The target is a DUF4296 domain-containing protein from Sphingobacterium, possibly a single domain of it.

Target sequence: MKKKLILAMVLAIFAVACNSKKENGVPVVNLEALSAIPLDHSIDALAKGTEFIDVTLPPNARIDELSQKELGLLKAAAYRFYHHVSLADNQYKVDIKDPKSLYISDQVVKAYEQAIVNTNHFADSMAKAGQAIQLPAVNEEYLNKLLK

Starting minibinder sequence: NEEEEEEEEESKEEKEEKIREFARMFAEFWEEQAKKLAEELKKNKDEEEAKAQVTLIYIIFLLFLIPFLETMLEQLQQ

Modelled complex:
Amino acid sequence: MKKKLILAMVLAIFAVACNSKKENGVPVVNLEALSAIPLDHSIDALAKGTEFIDVTLPPNARIDELSQKELGLLKAAAYRFYHHVSLADNQYKVDIKDPKSLYISDQVVKAYEQAIVNTNHFADSMAKAGQAIQLPAVNEEYLNKLLK
Amino acid sequence: NEEEEEEEEESKEEKEEKIREFARMFAEFWEEQAKKLAEELKKNKDEEEAKAQVTLIYIIFLLFLIPFLETMLEQLQQ
Repeated sequence: MKKKLILAMVLAIFAVACNSKKENGVPVVNLEALSAIPLDHSIDALAKGTEFIDVTLPPNARIDELSQKELGLLKAAAYRFYHHVSLADNQYKVDIKDPKSLYISDQVVKAYEQAIVNTNHFADSMAKAGQAIQLPAVNEEYLNKLLK
Repeated sequence: NEEEEEEEEESKEEKEEKIREFARMFAEFWEEQAKKLAEELKKNKDEEEAKAQVTLIYIIFLLFLIPFLETMLEQLQQ
């Protein structure tokens, strides 16, 4: 019962954040498609190598509509980028001395940086509303989940 | 003595209300943030390029948020 209610809340979050039009005021998104979006191929070599990564998504693309190639590029870029992300005082900090050494396009790097800013800002807003949230550490376990 | 010997663990209803509030706050946050990002990006990009970049940022933001949501759900079950 409580898991079903919590899942409904998570689905509502994803539905709004996926640019969905309202249906009866609450759009619906399939949580299983979002919670474990597996790859059908290995990205170990791409994530740990120096092949240049660039990805362009059409406007209003949905996370559950990404191609396997697009998803793999994003996960591989995340693996490289998040090695430069640390958590202190419940805020993520990005420390990239040489962005070119990531071999990721400037557009994609900027998107990851902005996502970090959004996450920190959202966590601050939650704390001010009395619903403080603990941001997860970016550790090797988390990074390895991206490769699957 | 004091009404509560210590802060009682949150009731089930309080935890579920926090999740609902989380969902509402996230939706409002992103809706406002997406508008601001689109306006800022249009200074150097046409409208379709700005929307594409906002979409990329959003998908990346969701990918990062999923593990946090799972952690929250686990905490509510304990």

All structures and effects here come from comparing computer predictions, not from measurements.

What does Pro67Val do to the starting binder, the first parent? This proline, in the binder's second helix, rests against the target's Tyr142.

Result: The edit is predicted to be very harmful, and the model cannot place the binder reliably. Proline often bends a helix, so it may supply a backbone shape that valine cannot.

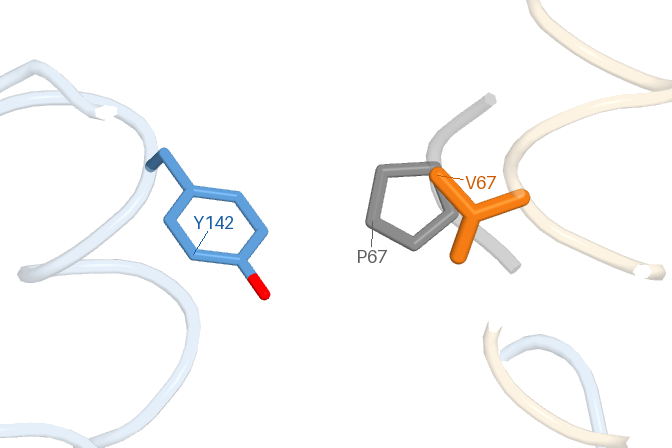
Pro67Val overlaid on the parent's pose by target Tyr142, with the old side chain gray, the new one orange and target residues blue. Each close-up shows one of several predicted models, with close polar atoms joined by dashes; a bond that most other predictions lack is treated as absent in the text.

How does the parent respond to Lys18Gln + Gln77Asn? Lys18, in the first helix, grazes target Gln131, while Gln77, near the binder's end, has no consistent partner.

Result: Predicted affinity decreases. Gln18 makes no lasting contact, Asn77 brushes target Ile6, and binder Ala27 leaves target Val16. These small changes do not clearly explain the loss.

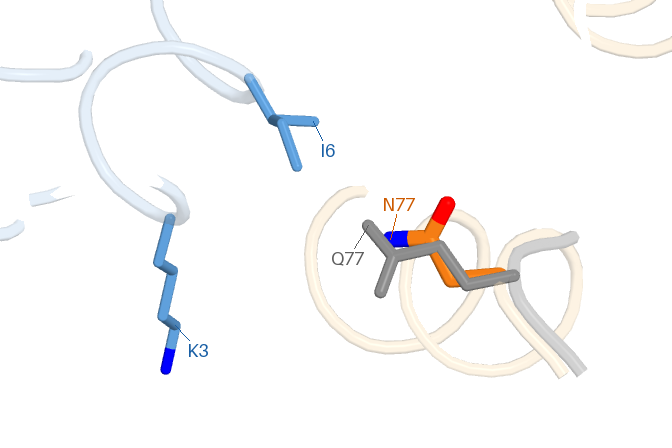
Gln77Asn near target Lys3 and Ile6.

What happens with Ile60His + Leu76Arg, both in the second helix? Ile60 sits among the target's Leu74, Ala111, Tyr112 and Ala115, whereas Leu76 has no regular contact.

Result: The pair is expected to hurt. His60 hydrogen-bonds to target Tyr82 but loses Leu74 and Ala111, and Arg76 finds no partner. A polar ring may suit this greasy pocket poorly, although the two edits cannot be separated.

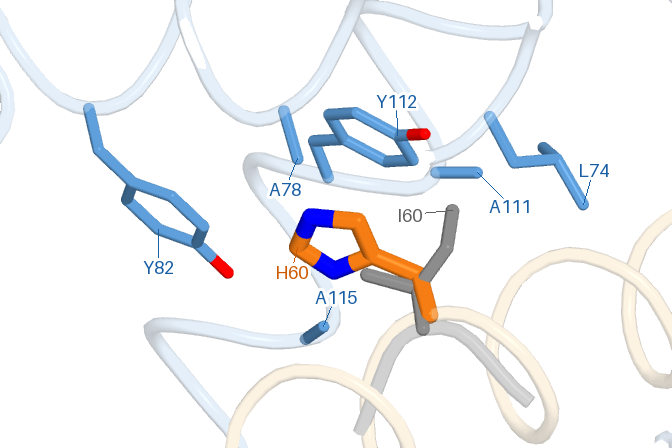
Ile60His among target Leu74, Tyr82, Ala111, Tyr112 and Ala115.

What about Ile57Asn? This second-helix isoleucine lies against target Ala111 and Gln114.

Result: It is predicted to be harmful. Asn57 keeps only Ala111, and binder Gln53 loses its hydrogen bond to the backbone of target Gln107. The polar amide probably covers this patch less well than a hydrocarbon side chain.

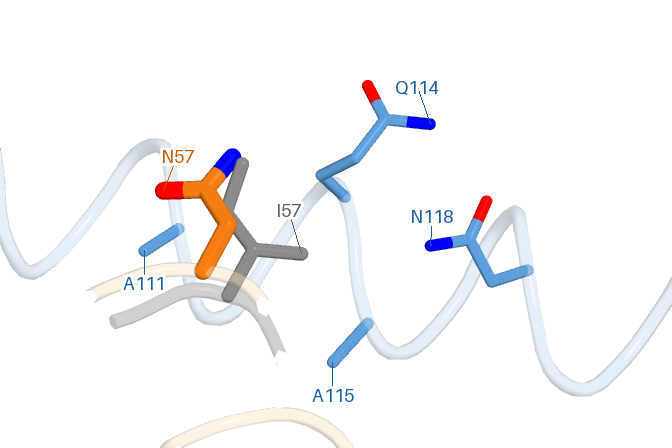
Ile57Asn beside target Ala111 and Gln114.

How does Met25Lys + Pro67Val fare? Met25, in the first helix, touches target Met126 and Ala129, and Pro67 meets target Tyr142.

Result: Predicted affinity falls sharply, with no dependable bound structure. Pro67Val did as much alone, so this design says little about Lys25.

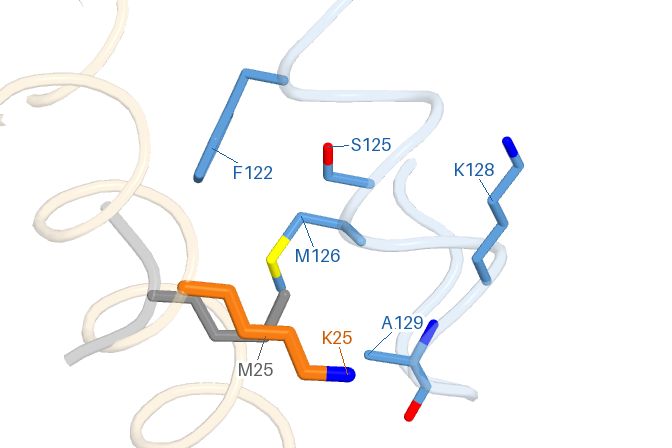
Met25Lys overlaid on the parent's pose, near target Met126 and Ala129.

What follows from Ile66Tyr? This second-helix isoleucine contacts target Leu34 and Ser35.

Result: The edit is expected to help, and this design becomes the parent. Tyr66 reaches target Leu7 instead, while binder Ala23 and Phe26 gain contact with target Phe14. The larger ring may help seat the target's N-terminal helix against the binder.

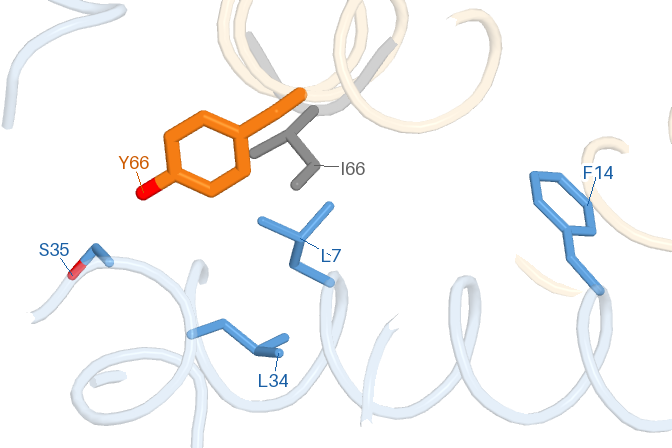
Ile66Tyr with target Leu7, Phe14, Leu34 and Ser35.

What is the effect of Leu37Phe + Leu56Phe? Leu37, in the first helix, touches target Gln114, and Leu56, in the second, touches target Leu57, Val108 and Ala111.

Result: Together they are predicted to be very harmful, leaving the binder's placement uncertain. One or both rigid rings may crowd the interface.

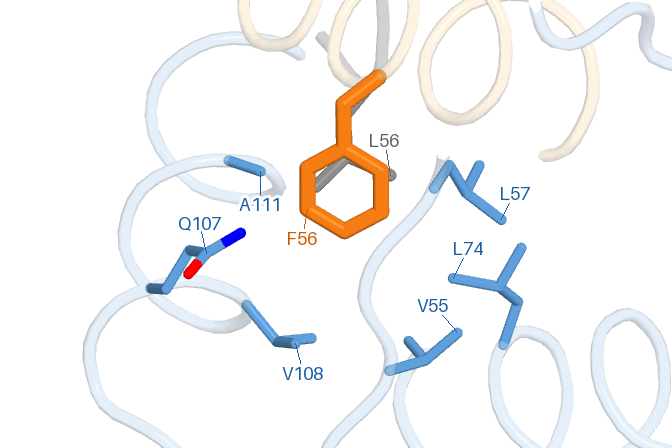
Leu56Phe near target Leu57, Val108 and Ala111.

And Leu56Lys + Leu63Ile? Binder Leu56 lies on target Leu57, Val108 and Ala111, and binder Leu63, further along the same helix, meets target Ile63, Leu71 and Leu74.

Result: Predicted affinity increases, and both edits pass into the new parent. Lys56 retains target Leu57, and the binder's new Ile63 retains target Leu71 and Leu74. The binder shifts, bringing its Trp30 against target Phe14 and Asn118. This seating may explain the gain, but neither edit can be credited alone.

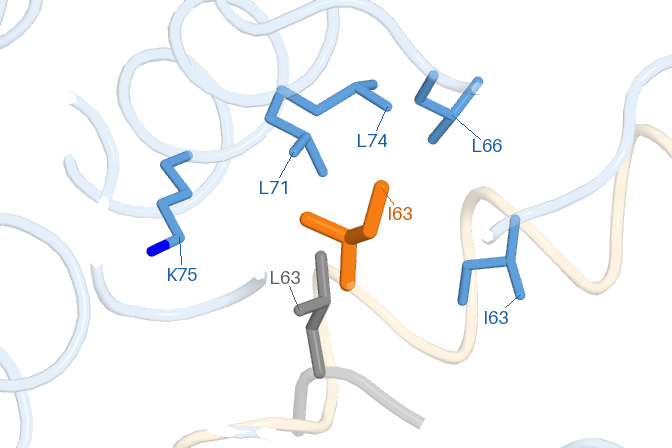
Binder Leu63Ile beside target Ile63, Leu66, Leu71 and Leu74.

What does Ile60Ala do? In this parent, Ile60 is tucked against target Leu74 and Tyr112.

Result: It is expected to hurt badly. Ala60 reaches only Tyr112, the binder moves, and its Trp30 loses target Phe14. A methyl group probably leaves the pocket underfilled.

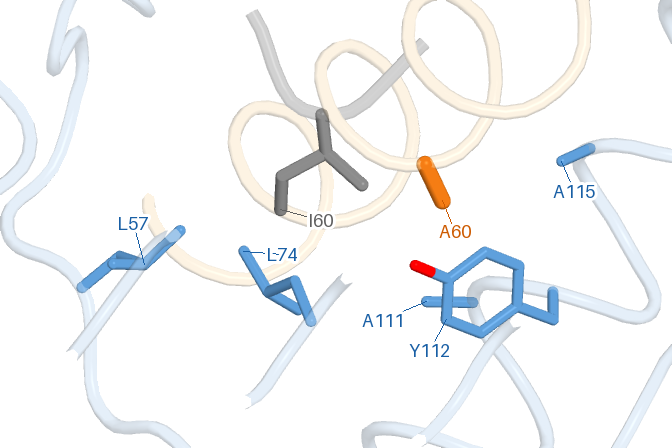
Ile60Ala with target Leu74 and Tyr112.

How does Phe22Leu compare with the parent? This first-helix ring presses on target Phe122.

Result: Predicted affinity drops steeply, and no trustworthy complex emerges. Leucine is still hydrophobic, which suggests that the size and flat shape of phenylalanine matter here.

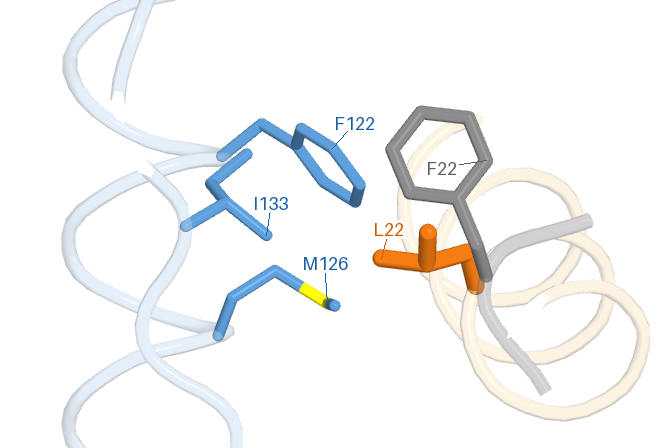
Phe22Leu overlaid on the parent's pose, near target Phe122, Met126 and Ile133.

What comes of Phe61Tyr? This second-helix ring lies across target Ala111, Gln114 and Ala115.

Result: The edit is predicted to be helpful and is carried forward. Tyr61 touches the same residues, so the contacts do not explain the gain. Its hydroxyl may suit the partly polar surroundings of Gln114.

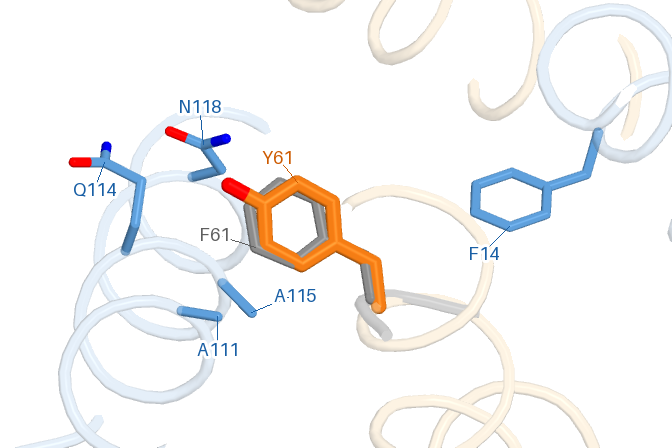
Phe61Tyr alongside target Ala111, Gln114, Ala115 and Asn118.

What happens with Glu48Asp + Ile60Ala? Glu48, in the second helix, has no stable target contact, while Ile60 meets target Leu74 and Tyr112.

Result: A large decrease in affinity is predicted. Asp48 picks up target Pro59, and Ala60 trades Leu74 for Ala111. The binder shifts, pulling its Phe26 and Trp30 off target Phe14. Given its earlier effect alone, Ile60Ala is the likely cause.

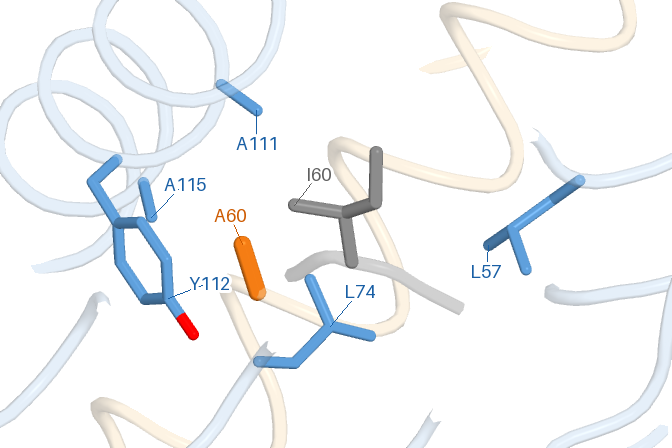
Ile60Ala among target Leu74, Ala111 and Tyr112.

What about Phe26Leu? This first-helix residue contacts both Phe14 and Phe122 of the target.

Result: The edit is expected to hurt severely, and the model settles on no reliable pose. Leucine may be too small to bridge the two target rings.

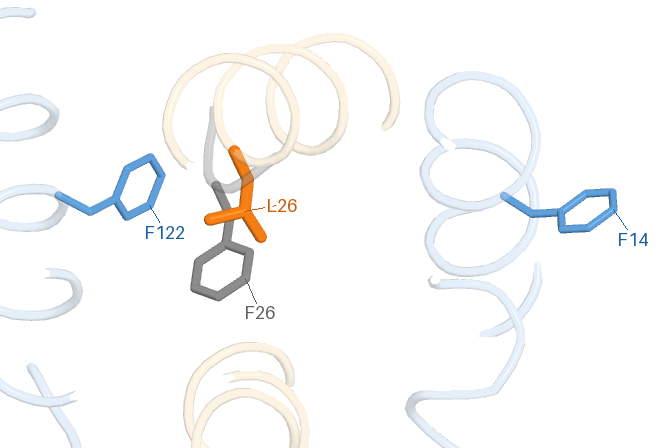
Phe26Leu with target Phe14 and Phe122.

How does Ile60Ala fare alone in the parent that carries Tyr61? Ile60 still rests on target Leu74 and Tyr112.

Result: It is again predicted to be very harmful. Ala60 touches Ala111 and Tyr112 but not Leu74, and binder Phe29 and Trp30 slip off target Asn118. Bulk at position 60 seems to hold the whole binder in register.

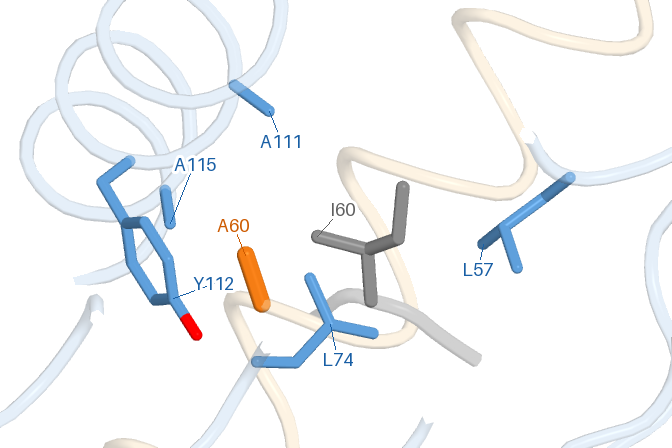
Ile60Ala near target Leu57, Leu74, Ala111, Tyr112 and Ala115.

What does the charge reversal Glu28Lys do? This first-helix glutamate has no persistent target contact.

Result: It is predicted to be harmless but brings no gain, so the parent stays. Lys28 also makes no lasting contact, which probably explains why its charge matters little.

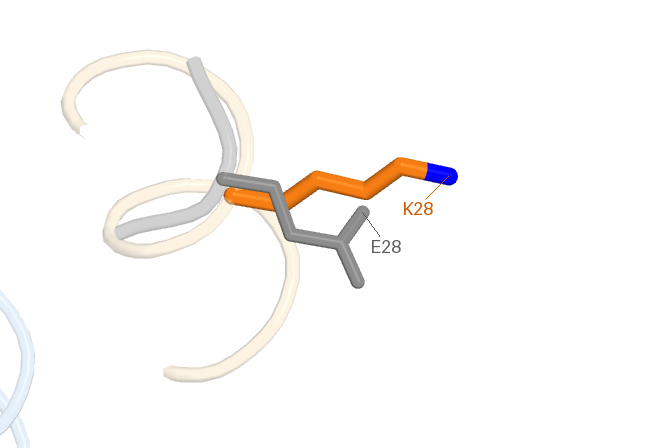
Glu28Lys, with no target residue close enough to draw.

What does Pro67Val do in the current parent? The proline now nestles among target Tyr82, Tyr142, Lys145 and Leu146.

Result: Predicted affinity decreases greatly, once more without a credible pose. Both the proline's compact ring and its effect on the helix may be needed for this fit.

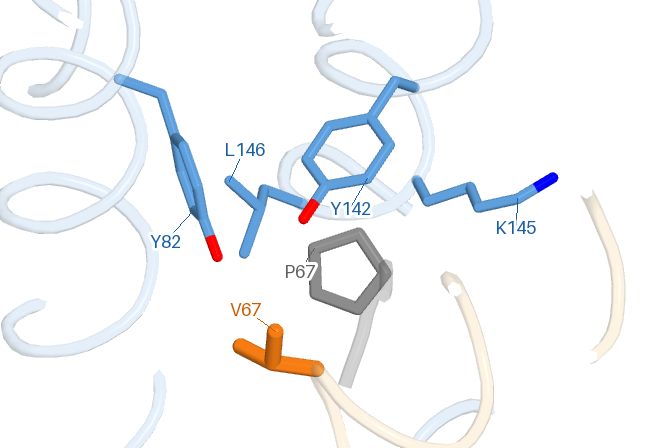
Pro67Val overlaid on the parent's pose, among target Tyr82, Tyr142, Lys145 and Leu146.

How does Met25Lys behave by itself? Binder Met25 now touches only target Met126.

Result: Predicted affinity is essentially unchanged, and the edit is not kept. Lys25 still contacts Met126, probably because its long hydrocarbon stem can stand in for methionine.

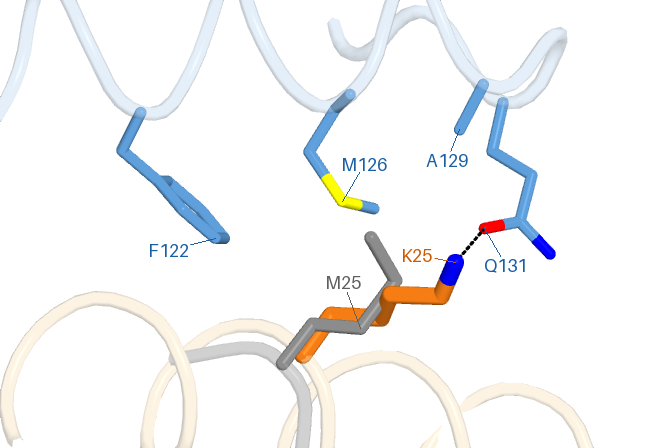
Met25Lys near target Phe122, Met126 and Ala129.

What follows from Phe26Leu + Tyr61Phe? Phe26 spans target Phe14 and Phe122, and Tyr61 covers target Ala111, Gln114 and Ala115.

Result: The combination is expected to hurt greatly, and the bound arrangement becomes uncertain. Phe26Leu alone was enough for that, so any added cost of undoing the helpful tyrosine edit is hidden.

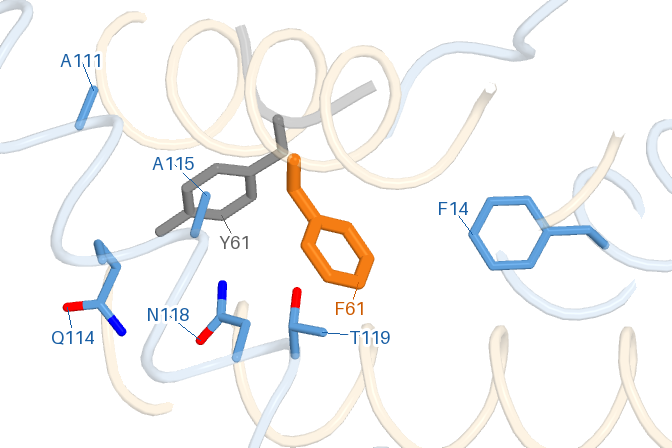
Tyr61Phe beside target Ala111, Gln114 and Ala115.

What is the effect of Phe22Trp + Phe68Leu? Phe22 lies on target Phe122. Phe68, in the second helix, contacts target Thr119, Leu135, Pro136 and Tyr142, and its backbone hydrogen-bonds to that tyrosine.

Result: The pair is predicted to be very harmful. Trp22 adds target Met126 and Ile133, while Leu68 keeps the hydrogen bond and swaps target Leu135 for Tyr92. Extra contacts need not mean a better fit: tryptophan may be too bulky, leucine too small, or both.

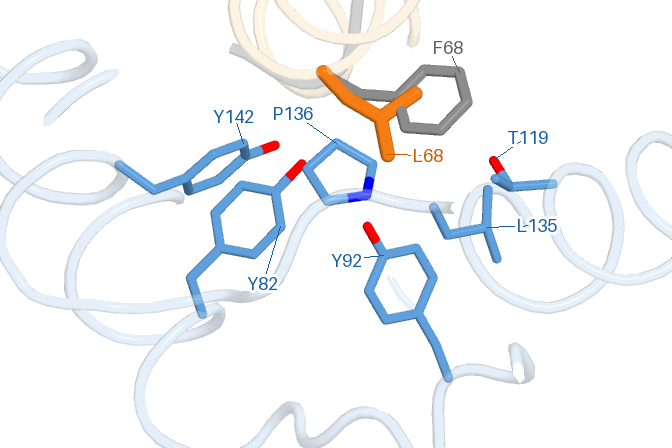
Phe68Leu among target Tyr92, Thr119, Leu135, Pro136 and Tyr142.

The best design carries Leu56Lys + Phe61Tyr + Leu63Ile + Ile66Tyr. Its predicted affinity is far above that of the starting binder, and its interface is modelled with confidence.

Final sequence: NEEEEEEEEESKEEKEEKIREFARMFAEFWEEQAKKLAEELKKNKDEEEAKAQVTKIYIIYLIFLYPFLETMLEQLQQ

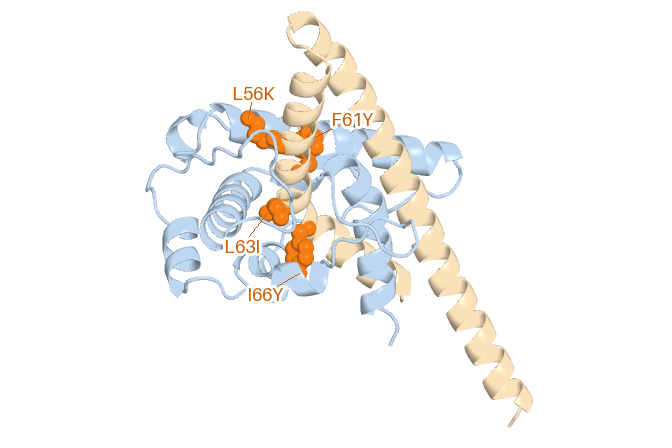
The final complex, with the target pale blue, the binder pale orange and the side chains that differ from the start as orange spheres.

For this target, the predictions favor a largely hydrophobic, closely fitted face across both binder helices. On the first helix, they favor phenylalanine at 22 and 26, against target Phe122 and Phe14, with binder Trp30 alongside. On the second, they favor isoleucine at 60 against target Leu74 and Tyr112, proline at 67 by target Tyr142, and tyrosine at 61 and 66. Lysine at 56 and isoleucine at 63 are supported only as a pair, and isoleucine at 57 was preferred to asparagine in the starting binder. Binder Phe64 and Phe68 also lie deep in the modelled interface, though neither was changed alone. Positions 25 and 28 tolerate lysine.

The predictions argue against shrinking the side chains at 22, 26 or 60 and against valine at 67. With blame less certain because the edits came in pairs, they also disfavor histidine at 60, phenylalanine at both 37 and 56, tryptophan at 22 with leucine at 68, and glutamine at 18 with asparagine at 77.